Side-chain swaps in a minibinder against a Massilia DUF1579 protein

The surface this binder covers is mostly a stretch of beta strands on a DUF1579 domain-containing protein from Massilia, with nonpolar side chains lying among acidic and basic ones. The binder is an 88-residue helical miniprotein that meets this surface with its first and third helices. Every structure and effect I describe comes from a computer prediction of how well the two chains fit together, and none is measured.

Target sequence: MTGDAMDKEIVTEQHRWLQQLVGDWAYESTVAMGPGETDTTIGMDRVKALGEFWIIAEAEGEFPGDGPAKMVITLGYDPLRERFTGTFIHSQMSYLWHYDGELDGTRRILTLESSGPAMDGSETTARYRDVMEIVDESRRLFSSYALREDGKWHEFMSARYTRVA

Starting binder sequence: SEAERAVEEFGKGIADLFYEFADLRRSDLPPEERRKELEFIDRQLEEMIEELEEFIEDGDDDDEDVRHILRILKAFQRIVRRALARLD

Predicted structure:
Amino acid sequence: MTGDAMDKEIVTEQHRWLQQLVGDWAYESTVAMGPGETDTTIGMDRVKALGEFWIIAEAEGEFPGDGPAKMVITLGYDPLRERFTGTFIHSQMSYLWHYDGELDGTRRILTLESSGPAMDGSETTARYRDVMEIVDESRRLFSSYALREDGKWHEFMSARYTRVA
Amino acid sequence: SEAERAVEEFGKGIADLFYEFADLRRSDLPPEERRKELEFIDRQLEEMIEELEEFIEDGDDDDEDVRHILRILKAFQRIVRRALARLD
């Protein structure tokens, strides 16, 4: 080092892409409840920057019959791996979900992969995808898929967000 | 714009009522007091829905954010009314 402290890490376009999520959002989601059955939840998602490299999304939602749930998503980007990285935790689960993801070619859709407990009550592990789409400055979409034994991705949740602050 | 202001104002209203509802769900209130609080939230949601519907009728019906806020208000009201029905 030529007499200076270490240089600051470079903020990439992927880090800046995540910063678009910062803000307060109201959302409506549709959740699969069983064969041919869905229900609607609503909630608030407050997304804060943690420096220029990370975001932290803190959501609170209401499920009919199950009561309130709180969720935290952390998201960043690892430029050495060229992959998005993060976590998901839910107030009603003890499992720590790890995200690994990438943006599509349009730079509108972030697909986050993870693995965790199967939703069918079995003690097996399943693969999941959470898909985030930025529609414009005030709107974004979120949907979740599970890979089932038929080898196909099945959507089990979708949500629409409108920025309110 | 007027639409952006409406989304911000009604969005704040949703947030305030949503966190009040969430607090109520965590509370130890007796059923009759819980009913009164839920009825208050329902009345506030009804007023907001009526105001936003008038805003849409008087303005540009193509604003997707405003329409989405209205859908959220209506979904929230359905959730509150289910909670009221479970007290009966």

At the start, the binder's helix 1 lays A15, F18 and Y19 over the area around target M44, while its R25 and R26 pair with target E62 and E60. Helix 3 runs across target A26 to E28 and R160 to T162, and reaches target R139 and D39 with charged side chains. Each variant is built on the best design so far and compared with it. All swaps are in the binder.

For R86L, the model expects binding to hold. Position 86 sits near the end of helix 3, and neither the arginine nor the leucine makes steady contact with the target. Trading a charge for a hydrocarbon probably matters little when there is no partner nearby. The starting design stays in place.

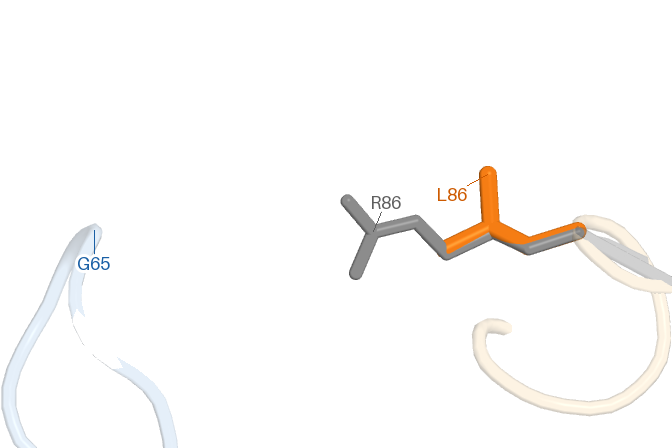
Binder swap R86L near target G65, with the old side chain in gray, the new one in orange and target residues in blue. Each close-up shows one of several predicted models, with close polar atoms joined by dashes; some don't hold up in repeat predictions, and the text doesn't count them.

With R71H, the predicted verdict is destabilizing for binding. Binder R71, on helix 3, forms a salt bridge with target E28, though it also sits near the like charge of target R160. Histidine still touches E28 and hydrogen bonds to it, but it is shorter and mostly uncharged at neutral pH. I infer that the salt bridge is worth more than relief from the neighboring positive charge. Arginine stays.

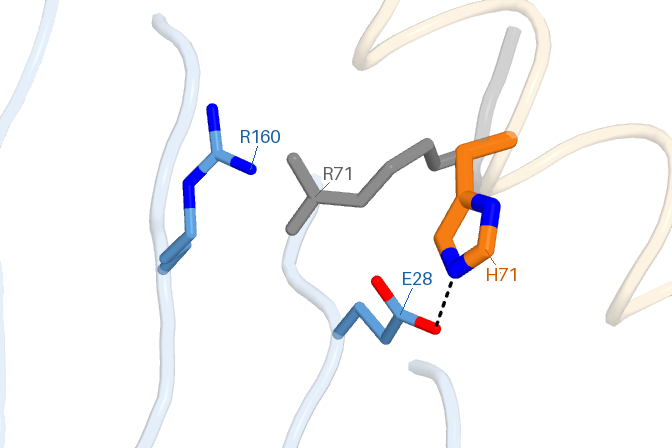
Binder swap R71H, shown with target E28 and R160.

The way I read the prediction, H68F is a loss for binding. Binder H68 lies against target R160 and Y161 and hydrogen bonds to both the R160 backbone and T162. Phenylalanine rests on all of those residues and on target E28, but its ring has no polar atoms to make the hydrogen bonds. Binder E64 gains a salt bridge to target R160, while binder D65 stops leaning on T162. The wider contact apparently cannot replace the histidine's polar bonds, and the swap is dropped.

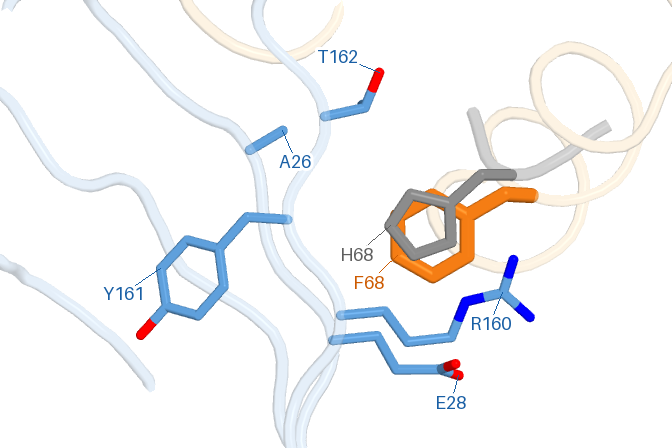
Binder swap H68F, shown with target A26, E28, R160, Y161 and T162.

Following F21D, predicted affinity for the target decreases sharply. The ring of binder F21, on helix 1, rests against target E62, whereas aspartate finds no steady partner. The swap removes a broad nonpolar surface and puts a negative charge near an acidic residue, and either could contribute to the drop. Phenylalanine stays.

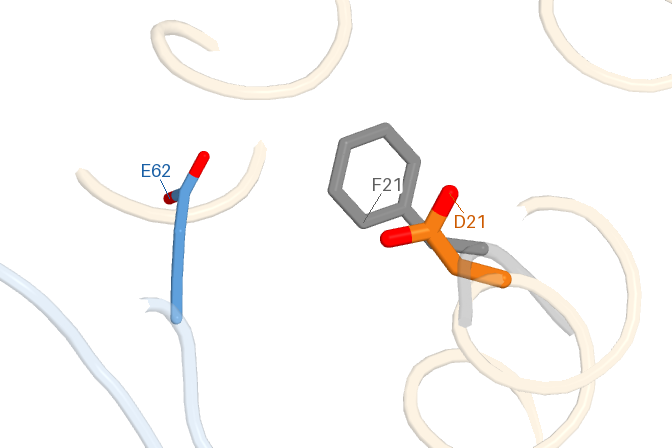
Binder swap F21D, shown with target E62.

Variant I69W comes out with much lower predicted affinity. Binder I69, on helix 3, sits against target T162. Tryptophan spreads over target A26 and V164 as well, and binder I79 picks up target T41. However, binder D65 loses its hydrogen bond to target S138 and its close fit against R139, and binder F18 leaves target G61. My guess is that the big ring disturbs how the helices sit, so touching more residues locally costs contacts elsewhere. It is not kept.

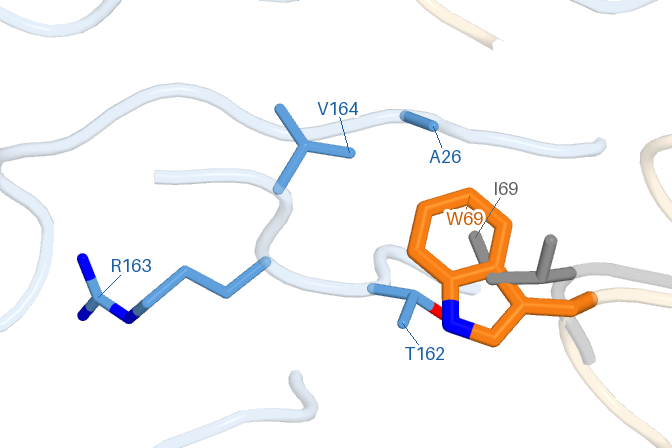
Binder swap I69W, shown with target A26, T162, R163 and V164.

When the binder is changed by I72L, impaired binding is predicted. Binder I72, on helix 3, nestles against target A26, Y27 and I42. Leucine is the same size but branches farther from the backbone, and it trades I42 for target E28. Binder A75 and I79 make new contacts, but binder R71 loses its salt bridge to E28, binder H68 loses its backbone hydrogen bond, and binder D65 ends up near the like charge of target D136. This suggests that shape matters here as well as greasiness. Isoleucine stays.

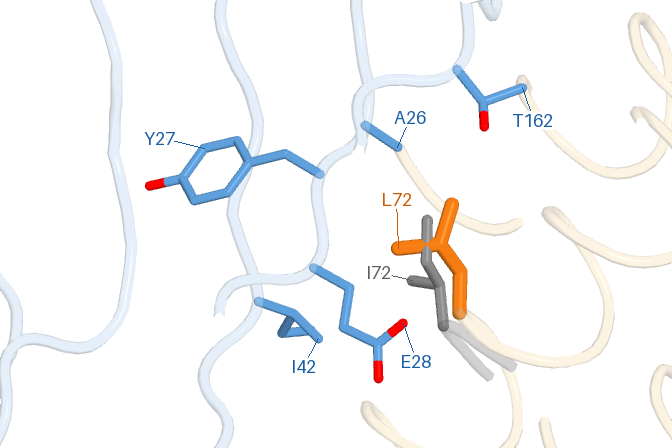
Binder swap I72L, shown with target A26, Y27, E28, I42 and T162.

For A15G, the model expects binding to rise. The methyl of binder A15, on helix 1, presses against target M44, while glycine only grazes it. Less contact does not obviously explain a gain, and glycine usually makes a helix less stable. One possibility is that removing the methyl lets the helix settle more comfortably over the methionine. This becomes the best design so far, and G15 is carried forward.

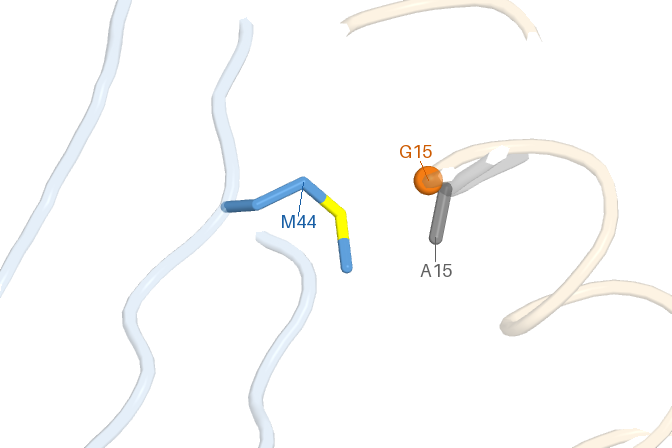
Binder swap A15G, shown with target M44.

With I72M, the computed verdict is strongly destabilizing for binding. Methionine keeps the contacts with target A26 and Y27 but, like leucine, gives up I42 for E28. Binder D65 loses its hold on target S138 and T162, and binder A22 comes away from target P68. A long, flexible chain seems a poor substitute for compact isoleucine, and the swap is discarded.

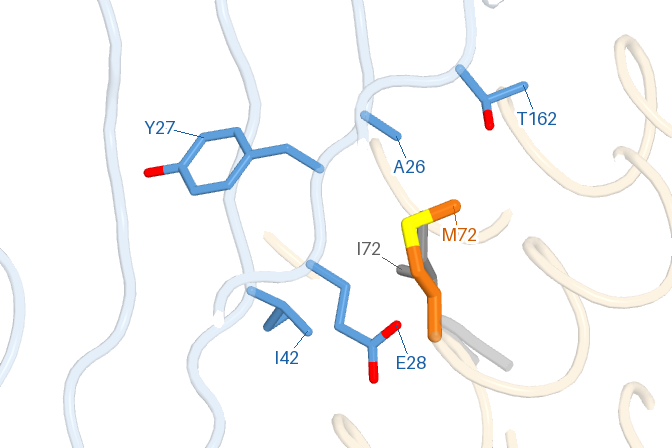
Binder swap I72M, shown with target A26, Y27, E28, I42 and T162.

As I see it, E64L is a loss for predicted binding. Binder E64, on helix 3, forms a salt bridge with target R139. Leucine can lie against the arginine but cannot answer its charge. With no other contacts changing, the missing ion pair is the likely cause. Glutamate stays.

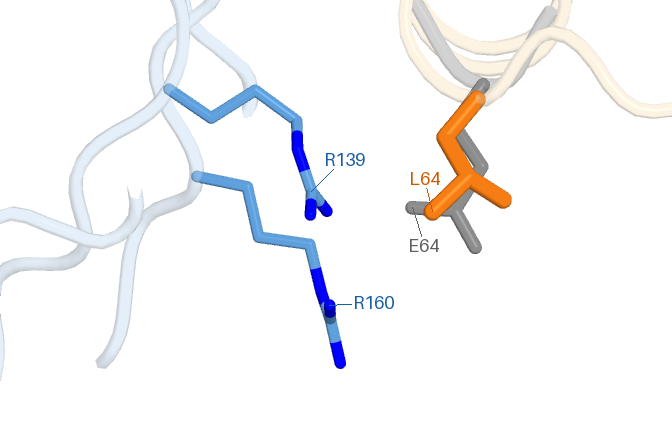
Binder swap E64L, shown with target R139 and R160.

Modelled affinity decreases following G15Q. Where glycine hardly reaches target M44, glutamine lies against it and adds a hydrogen bond to target D24. In exchange, binder Y19, A22 and D65 lose contact with target E60, P68 and T162, respectively. Since glycine also does better than alanine, I infer that a side chain here gets in the way of the wider fit. G15 remains.

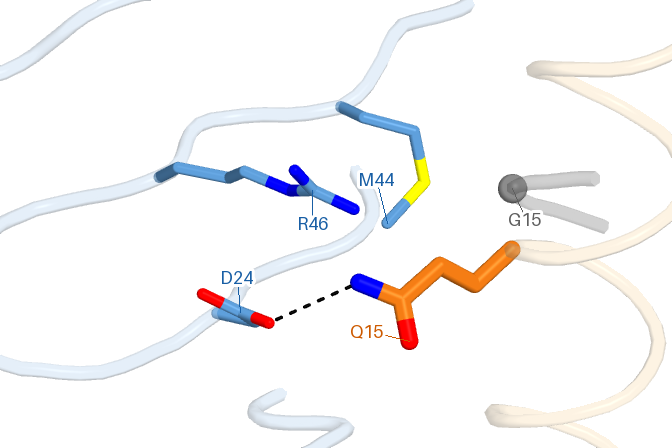
Binder swap G15Q, shown with target D24, M44 and R46.

Variant I72N has far lower predicted affinity than the best design so far. Asparagine hydrogen bonds to the backbone of target Y27 and touches E28, but abandons isoleucine's contacts with target A26 and I42. Binder Y19 also leaves target R46, and binder D65 loses target S138 and sits near D136. A small polar amide probably suits this nonpolar patch badly, even with a hydrogen bond to offer. It is not kept.

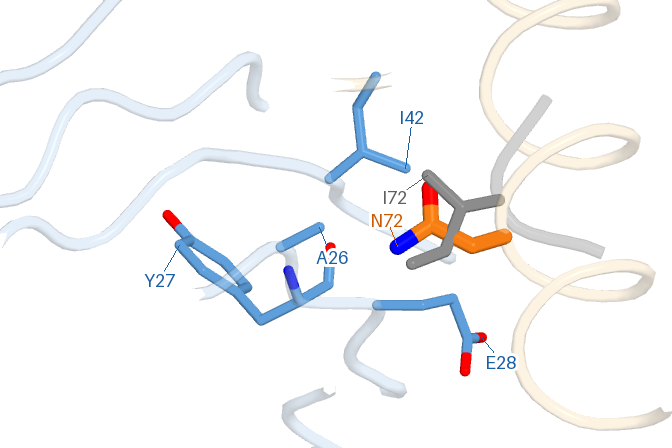
Binder swap I72N, shown with target A26, Y27, E28 and I42.

Change the binder by R25V, and the prediction is enhanced binding. Binder R25, on helix 1, forms a salt bridge with target E62 and leans on target P68. Valine gives up the salt bridge and keeps the proline contact. Binder F21 shifts from E62 onto P68, binder E64 lies closer against target R139, and binder F18 loses target G43. A plausible reading is that a compact nonpolar cluster around the proline is worth more than this ion pair. The design with A15G+R25V is now the best design so far.

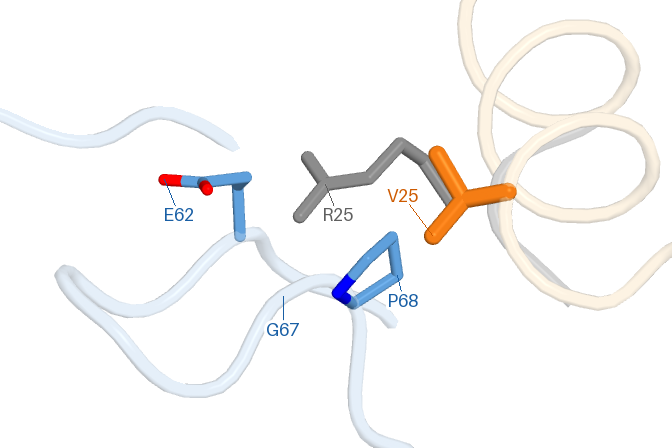
Binder swap R25V, shown with target E62, G67 and P68.

For G11L, the model expects binding to fall steeply. Binder G11, on helix 1, only brushes target M44 and V164, while leucine makes real contact with V164. Binder F18 moves off target E62 toward G43 and M44, and binder E64 loses its contact with target R139, salt bridge included. The added bulk may act as a wedge that shifts both helices. Glycine stays.

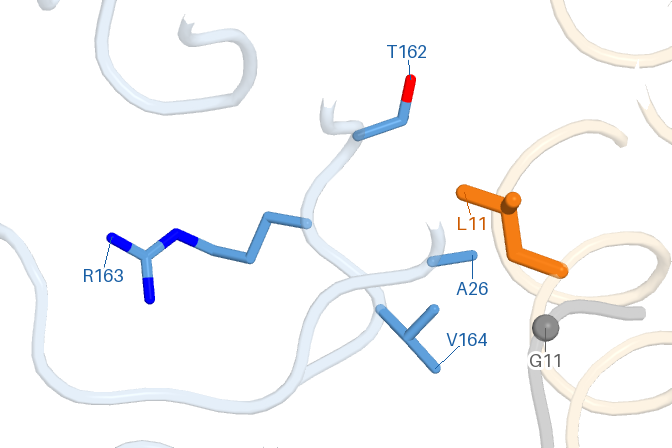
Binder swap G11L, shown with target A26, T162, R163 and V164.

I72M comes up again, now alongside G15 and V25, and the predicted verdict is strongly destabilizing for binding. This time methionine touches the same target residues as isoleucine, namely A26, Y27 and I42, and the only contact lost is binder E64 lying against target R139. That hardly explains so large a drop. It does suggest that reaching I42 is not enough, and that isoleucine's particular shape and limited flexibility count. I72 is retained.

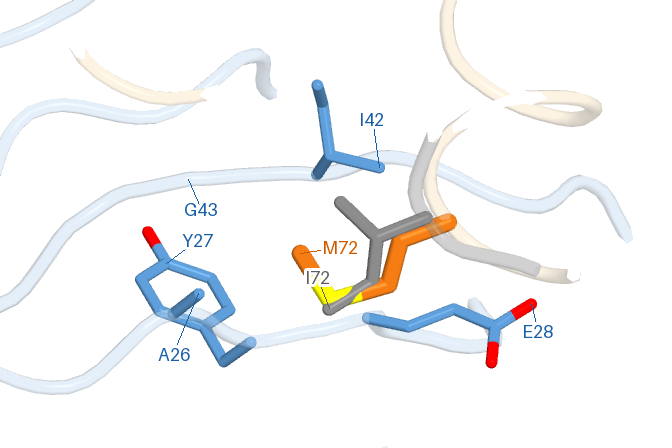
Binder swap I72M, shown with target A26, Y27, E28, I42 and G43.

Going by the prediction, I call A22Y a loss for binding. Binder A22, on helix 1, tucks against target P68, and tyrosine extends that contact to target A69 and K70. Meanwhile binder R26 moves away from K70 and loses its salt bridge to target E60, and binder Y19 loses target M44. The ring probably crowds its neighbors out of position. Alanine stays.

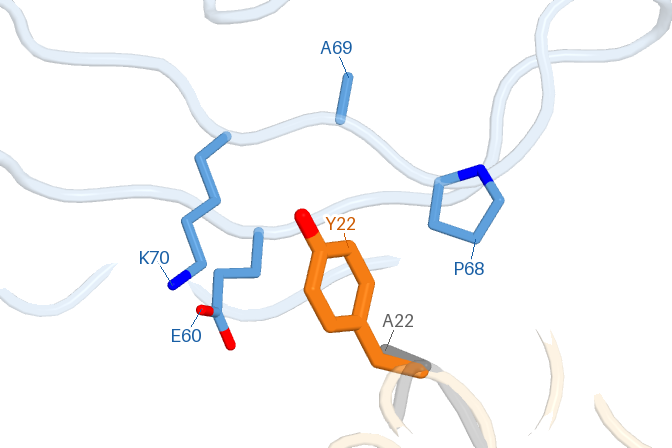
Binder swap A22Y, shown with target E60, P68, A69 and K70.

Following R71K, predicted affinity is maintained. Lysine keeps the salt bridge to target E28 and avoids arginine's close approach to target R160, although binder H68 loses its hydrogen bond to the R160 backbone. Taken with the histidine variant, this points to a positive charge that can reach E28 as the useful feature. With no clear gain, arginine stays.

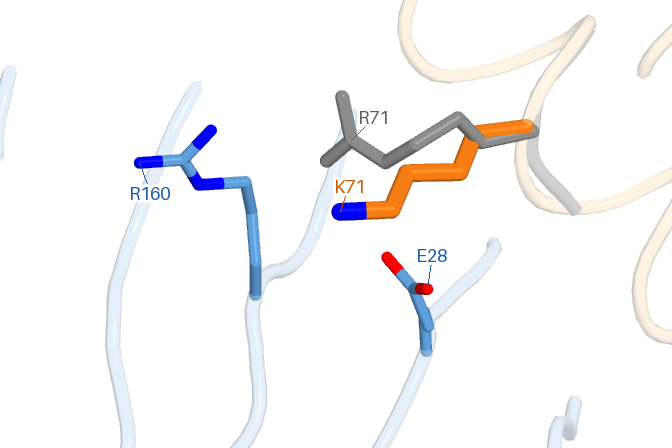
Binder swap R71K, shown with target E28 and R160.

Variant R26Q shows similar predicted affinity to the best design so far. Binder R26, on helix 1, pairs with target E60 but also sits near the positive charge of target K70. Glutamine has neither interaction and merely skims target P68, and binder H68 again loses its backbone hydrogen bond. The lost attraction and lost repulsion may roughly cancel. The swap is not carried forward.

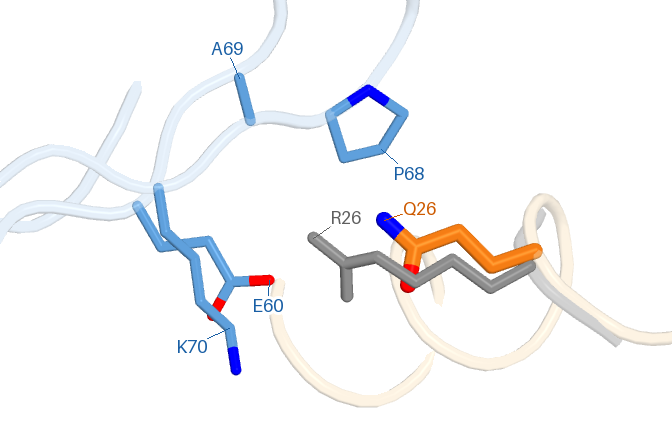
Binder swap R26Q, shown with target E60, P68, A69 and K70.

The best design overall carries A15G+R25V. Its predicted binding is far better than that of the starting design, and its interface is modelled with confidence, though whether it really binds is unknown.

Final binder sequence: SEAERAVEEFGKGIGDLFYEFADLVRSDLPPEERRKELEFIDRQLEEMIEELEEFIEDGDDDDEDVRHILRILKAFQRIVRRALARLD

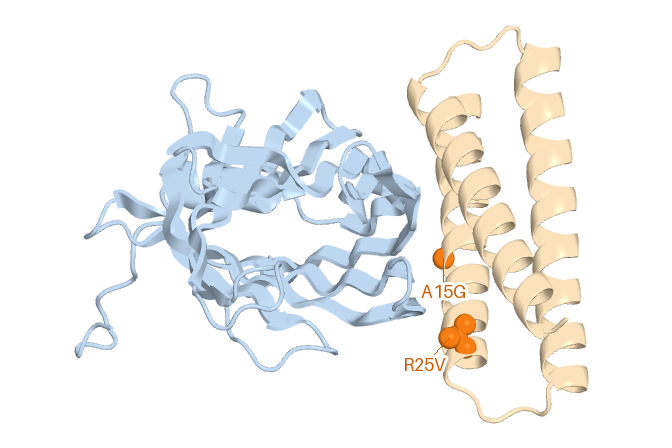
The whole final complex, with the target in pale blue, the binder in pale orange and the changed positions, A15G+R25V, as orange spheres.

So what does this target want? On the binder's helix 3, the predictions favor isoleucine at 72 against target A26, Y27 and I42, a modest nonpolar side chain such as isoleucine at 69, and a hydrogen-bonding histidine at 68 beside target R160 and T162. They also favor an acid at 64 for target R139 and arginine or lysine at 71 for target E28. Binder D65, F76, I79 and R82 add further contacts, as do V7, F18 and Y19 on helix 1, but none of these is varied, so their preferences are untested.

On helix 1, the predictions favor glycine at 11 and 15, near target M44 and V164, and a nonpolar group of F21, A22 and V25 around target P68. Binder position 26 tolerates glutamine and position 86 tolerates leucine. The things to avoid are extra bulk at binder positions 11, 15, 22 and 69, an acid at 21, leucine, methionine or asparagine at 72, and giving up the polar interactions at 64, 68 and 71. Throughout, a side chain that touches more of the target is often predicted to bind worse, so check what its neighbors lose before trusting a new contact.